Side-chain swaps in an antibody Fv against a staphylococcal bacteriocin

The target is a lactococcin 972 family bacteriocin from Staphylococcus, possibly a single domain of the protein. The binder is an antibody Fv with heavy (HC) and light (LC) chains, each numbered sequentially. Binder residues carry a chain label, and unlabelled residues belong to the target.

Target sequence: MQKGRKSGGYWIRGTTNKSVISKYKHYTHQGHASVINGNGTHKSGGWKAKGHWSDAVLKRTKHGNEAFYDHT

Starting design: VH: EVQLVESGGGLVKPGGSLRLSCAASGFTFSRSYMSWVRQTPEKRLEWVATIFPGRGGTYFPDSVQGRFTISRDNAKNSLYLQMNSLRAEDTAVYYCARIMEGSSGLTFDSWGQGTTVTVSS VL: DIVMTQTPLSLSVTPGQPASISCKSSQSSLYEDIDDYYNWYLQKPGQSPQLLIYLASNRFSGVPDRFSGSGSGTDFTLKISRVEAEDVGVYYCLQTTQLPTTFGGGTKVEIK

The site consists mostly of strand residues, including H32, I36, the G40 to S44 stretch, E66 and F68, with loop residues such as N39 and W47 alongside. All structures and binding changes here come from computation, not measurement. Each round is compared with the baseline, the best design up to that point.

The first round makes LC Y37→N in CDR-L1, where the tyrosine grazes T41, H42 and K43. The variant is predicted to bind much worse, and the model cannot place it reliably. Asparagine may be too short to reach this strand.

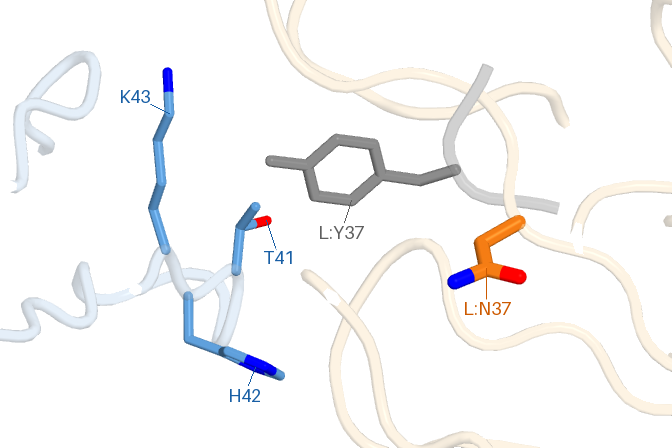
LC Y37→N near T41, H42 and K43, with the old side chain gray, the new one orange and target residues blue. Here and below, any dashes link polar atoms that lie close in one sampled model; the discussion ignores those that don't recur across predictions.

Round 2 combines HC Y33→T + F52→E + G105→Y. HC Y33 lies against H32 and H42 and hydrogen-bonds to S34 and H42, HC F52 rests on H42 and F68, and the HC G105 backbone bonds to H42. The set is computed to be strongly unfavorable, leaving no dependable pose. All three swaps disturb partners of H42, so none can be blamed alone.

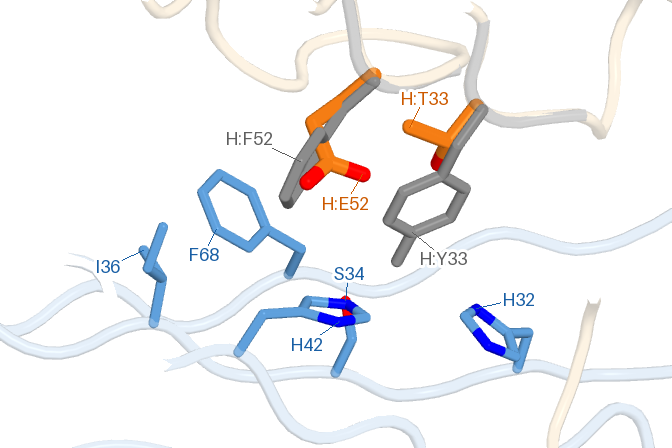
HC F52→E + Y33→T laid onto the earlier pose, with H32, S34, I36, H42 and F68.

Round 3 pairs HC G57→D + LC D33→Y, whose original residues brush F68 and K43, respectively. The pair is much less likely to bind, by the model, and its placement is uncertain. Putting an acid near E66 and removing one near K43 could both be costly.

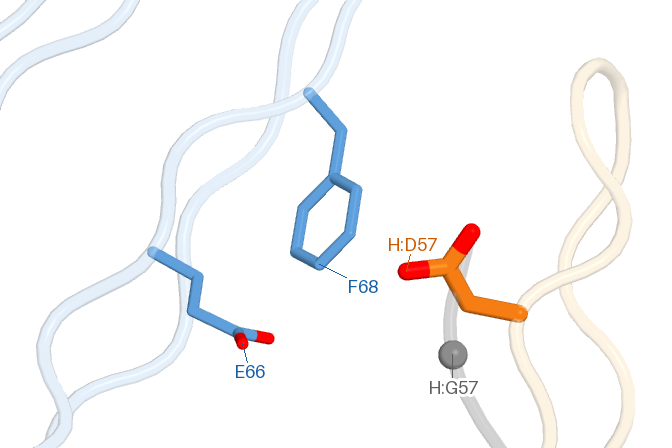
HC G57→D with E66 and F68.

Round 4 tests HC S104→G + LC Y37→D. The CDR-H3 serine contacts K43 and hydrogen-bonds to the S44 backbone, while the tyrosine skims T41 through K43. The change is predicted to be highly deleterious, and no clear binding mode emerges. A short side chain at LC 37 echoes round 1, although the glycine may contribute.

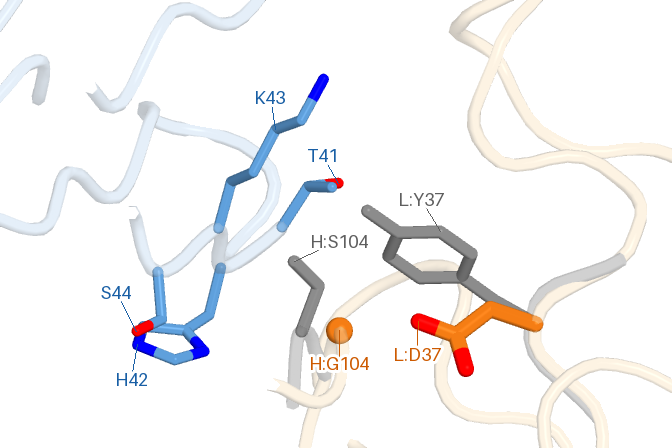
HC S104→G + LC Y37→D overlaid on the earlier pose, with T41, H42, K43 and S44.

In round 5, LC L99→Y replaces a CDR-L3 leucine that sits against G40 and forms a backbone hydrogen bond with N39. This is expected to hurt badly. Without a trustworthy pose the cause is unclear, but the pocket may not accommodate tyrosine's length or hydroxyl.

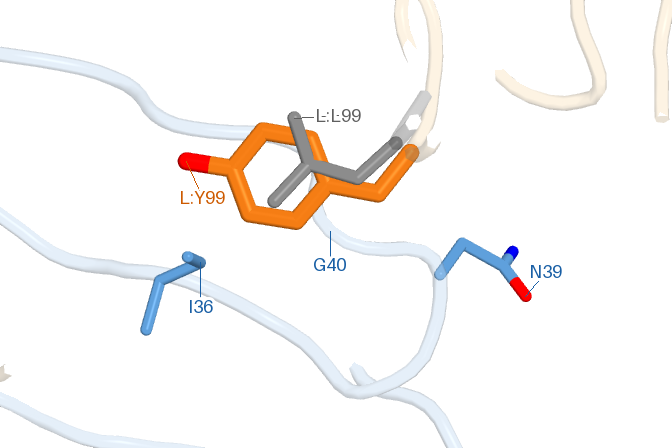
LC L99→Y with I36, N39 and G40.

Round 6 makes LC Y31→N, at a CDR-L1 tyrosine that leans on K59. The swap is predicted to be neutral and is not kept. Asparagine also contacts K59, suggesting that this contact does not require a ring.

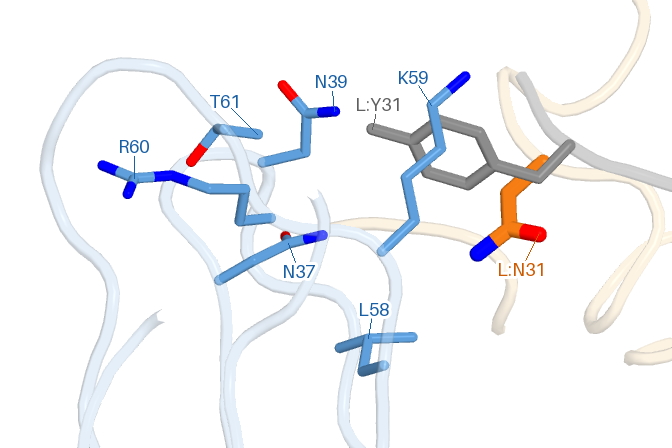
LC Y31→N with N37, N39 and L58 through T61.

Round 7 introduces HC S104→G + LC T97→L. The serine engages K43 and S44, and the threonine bonds to T41 through its backbone. The pair is predicted to bind better and becomes the baseline. The glycine has no stable contact, while the leucine retains the T41 bond. LC Y31 gains hydrogen bonds to N37 and N39 and a contact with T41. Lost are the HC Y33 bond to S34, the HC G105 bond to the H42 backbone and the LC Q98 contact with N39. The gain may reflect a small shift of the whole interface, and cannot be assigned to either swap.

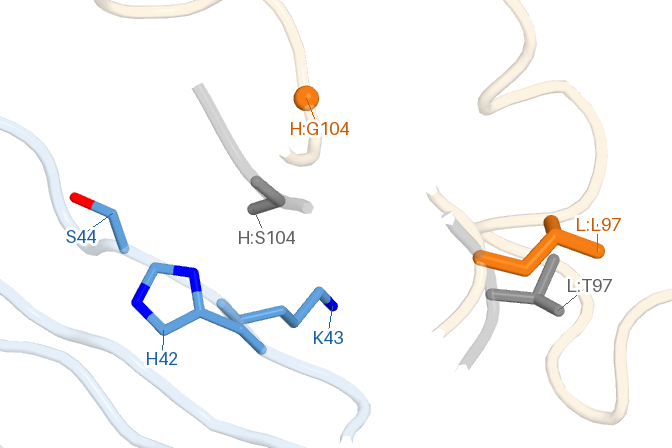
HC S104→G + LC T97→L with H42, K43 and S44.

Round 8 tries LC Y37→R, where the tyrosine now makes no consistent target contact. This swap is computed to be strongly favorable and is carried forward. Arginine hydrogen-bonds to the H42 backbone. Its long, flexible side chain probably delivers a donor to a strand that asparagine and aspartate cannot reach.

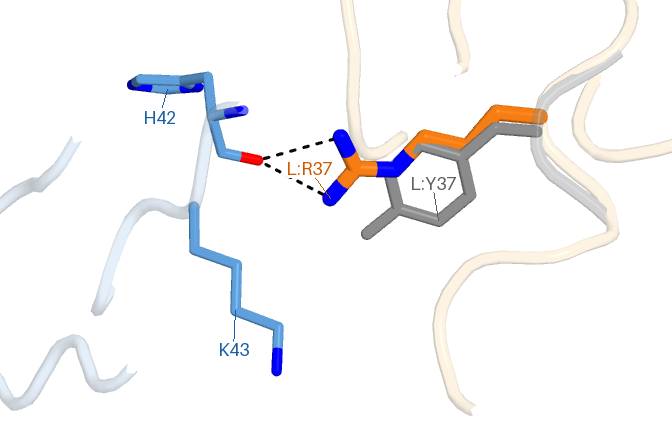
LC Y37→R with H42 and K43.

Round 9 combines HC R31→K + LC Y38→L + LC L99→F. The CDR-H1 arginine hydrogen-bonds to Q30, bonds to W47 through its backbone, and lies along W47 and T72. LC Y38 has no persistent target contact, and LC L99 now both contacts G40 and bonds to its backbone. The variant is predicted to bind worse. Lysine preserves the arginine's contacts, phenylalanine adds I36, and LC Q98 meets G40. However, LC Y31 loses N37, N39 and K59 while gaining K43. One possibility is that LC Y38 supports CDR-L1 from within the binder.

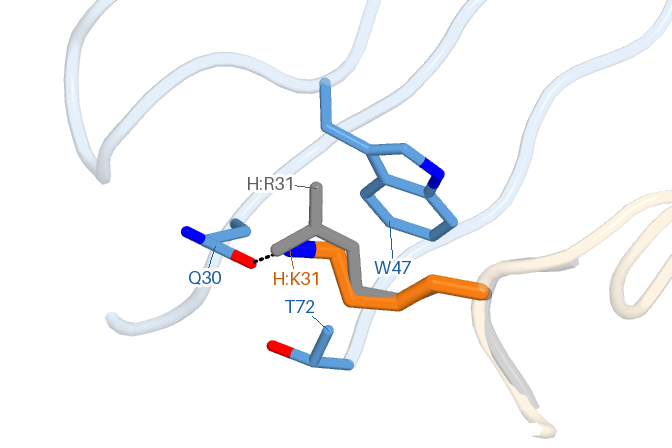
HC R31→K with Q30, W47 and T72.

Round 10 changes only HC Y33→I, at the tyrosine that lies against H32 and H42 and hydrogen-bonds to H42. The design becomes far less likely to bind, by the model, and has no settled orientation. Isolated here, the tyrosine appears to suit the two histidines by offering both a flat ring and a hydroxyl, which isoleucine lacks.

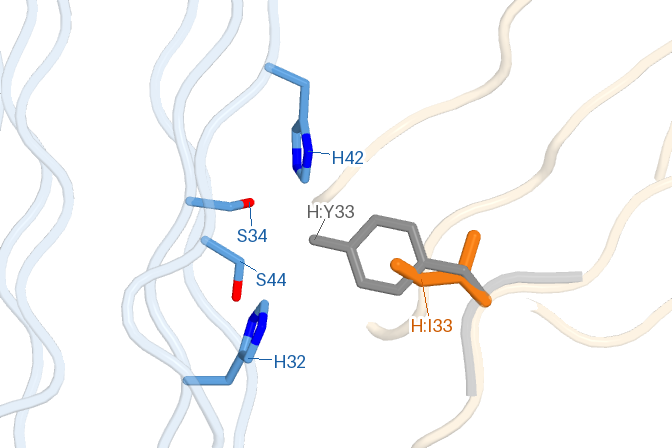
HC Y33→I superimposed on the earlier pose, with H32, S34, H42 and S44.

Round 11 pairs HC R55→V + LC L99→T. In this baseline the CDR-H2 arginine hydrogen-bonds to S7 and Y69 and rests against Y69, while the leucine covers G40 and bonds to its backbone. The pair is predicted to be severely deleterious, with no reliable complex. Threonine may cover G40 poorly, or branched valine may strain CDR-H2.

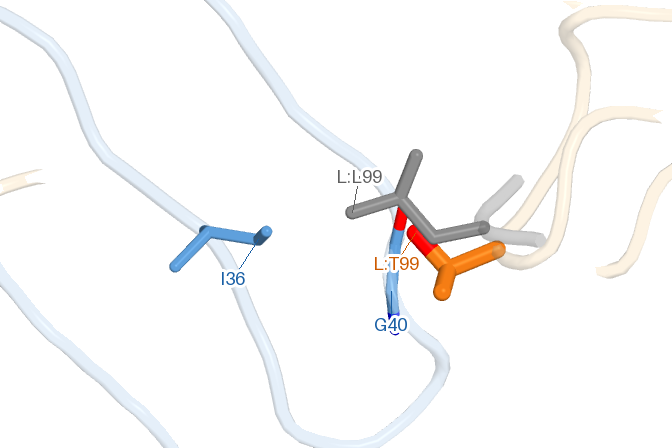
LC L99→T laid onto the earlier pose, with I36 and G40.

Round 12 makes HC S30→D + F52→L. The serine lightly contacts D70, and the phenylalanine spans H42 and F68. Together the swaps are expected to hurt greatly, and the pose becomes uncertain. Repulsion from D70 and loss of aromatic packing are both plausible causes.

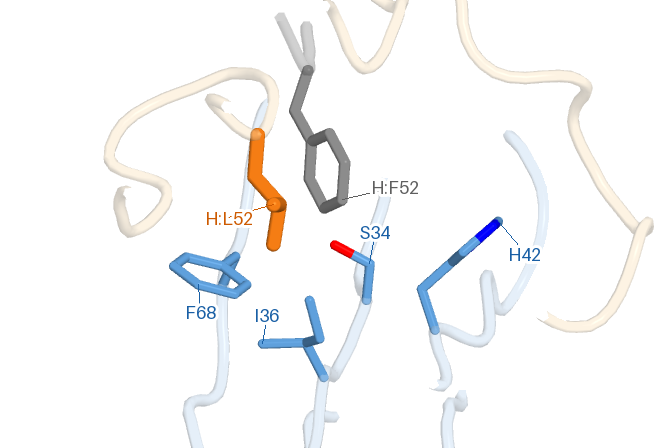
HC F52→L with S34, I36, H42 and F68.

Round 13 alters two tyrosines, HC Y59→N + LC Y31→W. The first lies on I36 and hydrogen-bonds to E66, while the second bonds to N37 and N39 and contacts T41 and K59. The variant is predicted to bind far worse and cannot be positioned with confidence. Asparagine probably falls short of E66, and tryptophan brings bulk without a hydroxyl, but their effects are not separated.

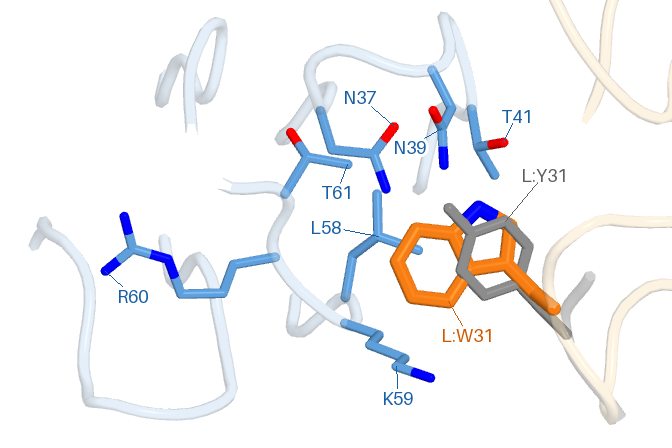
LC Y31→W overlaid on the earlier pose, with N37, N39, T41 and L58 through T61.

Round 14 tests HC R31→K + HC T58→R + LC L99→F. The arginine engages Q30, W47 and T72, the threonine has no regular target contact, and the leucine sits at G40. This combination is predicted to be beneficial, and all three swaps enter the baseline. As in round 9, lysine keeps the old contacts, phenylalanine adds I36, and LC Q98 reaches G40, but LC Y31 now retains its partners. The two variants differ only at LC 38 and HC 58, so LC Y38→L probably hurts, HC T58→R helps, or both. HC R58 makes no lasting contact that would explain a benefit.

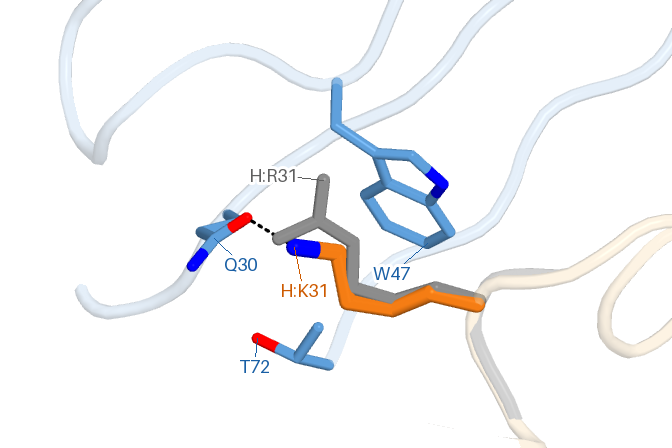
HC R31→K with Q30, W47 and T72.

Round 15 combines HC G57→S + LC R37→V. The glycine grazes F68, and the arginine bonds to the H42 backbone. The result is computed to be very unfavorable, without a credible pose. Valine cannot supply the arginine's hydrogen bond, which fits the other LC 37 variants, though serine may also crowd F68.

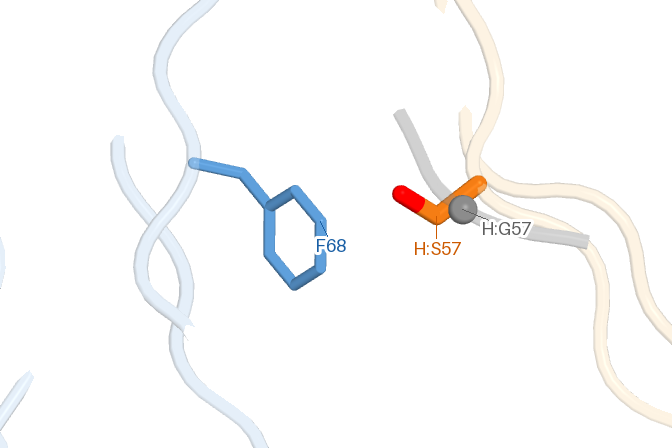
HC G57→S with F68.

Round 16 makes HC Y33→E + LC F99→L, replacing the partner of H32 and H42 and the ring that covers I36 and G40. The variant is predicted to bind much worse. Glutamate only skims the histidines and loses the H42 hydrogen bond. Leucine keeps G40 but gives up I36, while LC Q98 loses G40 and LC L97 regains a backbone bond to T41. Since earlier baselines carry LC L99, the missing tyrosine is the likelier cause.

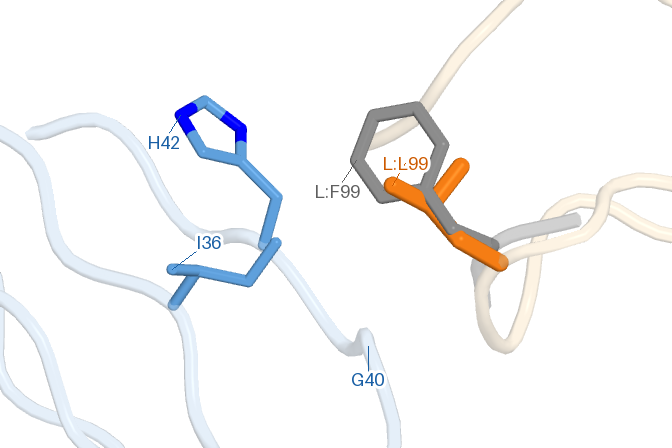
LC F99→L with I36, G40 and H42.

Round 17 pairs HC F52→L + LC L97→R. The phenylalanine bridges H42 and F68, and the leucine is only marginally in contact with T41. The pair is expected to hurt. HC L52 holds H42 but loses F68, and LC R97 makes a backbone bond to T41. The HC Y59 bond to E66 disappears, as do the LC Y31 contacts with N37 and T41. Leucine seems too small to bridge both rings, although this swap is never tested alone.

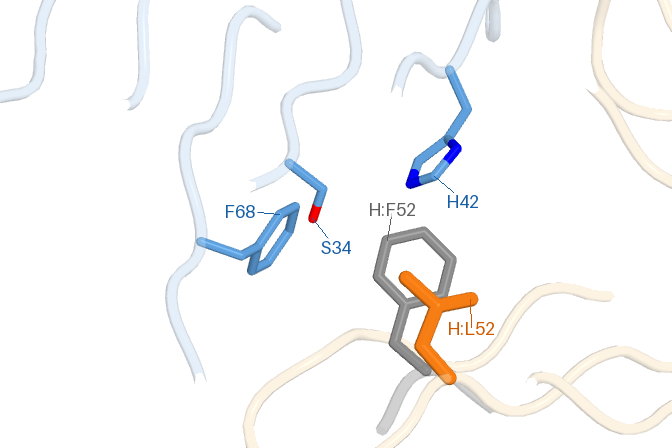
HC F52→L with S34, H42 and F68.

Round 18 tries HC R55→G + LC D36→N. The arginine now only brushes S7, F68 and D70, and the aspartate has no stable target contact. The design is more likely to bind, by the model, and both swaps are kept. Glycine grazes D70 and asparagine stays clear of the target, but HC P53 gains a contact with D70 and HC Y59 with F68. Glycine may let CDR-H2 settle closer, though the credit could belong to either swap.

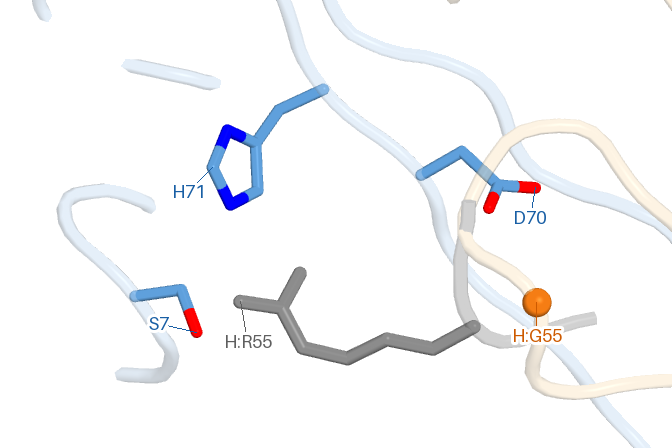
HC R55→G with S7, D70 and H71.

The best design overall comes from round 18 and carries HC R31→K + R55→G + T58→R + S104→G and LC D36→N + Y37→R + T97→L + L99→F. It is predicted to bind far better than the start, with a confidently modelled interface.

Final design: VH: EVQLVESGGGLVKPGGSLRLSCAASGFTFSKSYMSWVRQTPEKRLEWVATIFPGGGGRYFPDSVQGRFTISRDNAKNSLYLQMNSLRAEDTAVYYCARIMEGSGGLTFDSWGQGTTVTVSS VL: DIVMTQTPLSLSVTPGQPASISCKSSQSSLYEDIDNRYNWYLQKPGQSPQLLIYLASNRFSGVPDRFSGSGSGTDFTLKISRVEAEDVGVYYCLQTLQFPTTFGGGTKVEIK

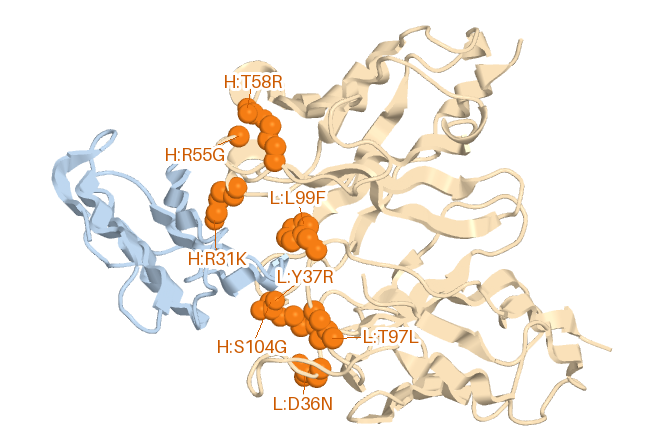
The whole final complex, with the target pale blue, the binder pale orange and side chains that differ from the start as orange spheres.

The predictions favor a binder that surrounds H42. The clearest evidence is for tyrosine at HC 33, against H32 and H42, and arginine at LC 37, reaching the H42 backbone. Combined swaps also point to phenylalanine at HC 52, between H42 and F68, and tyrosine at HC 59, which covers I36 and F68 and bonds to E66.

Around this core, the favored designs place leucine or phenylalanine at LC 99 over G40, with phenylalanine also reaching I36. A long basic residue at HC 31 meets Q30, W47 and T72, and aspartate at LC 33 forms a salt bridge with K43 in the final model. Tyrosine at LC 31 bonds to N37 and N39, although asparagine is tolerated there in the starting design. Glycine is compatible with HC 55 and HC 104.

The predictions argue against short side chains at LC 37, loss of the HC 33 ring and tyrosine at LC 99. With less certainty, they also disfavor shrinking HC 52 or HC 59, replacing HC G57 or LC Y38, and adding acids near E66 or D70.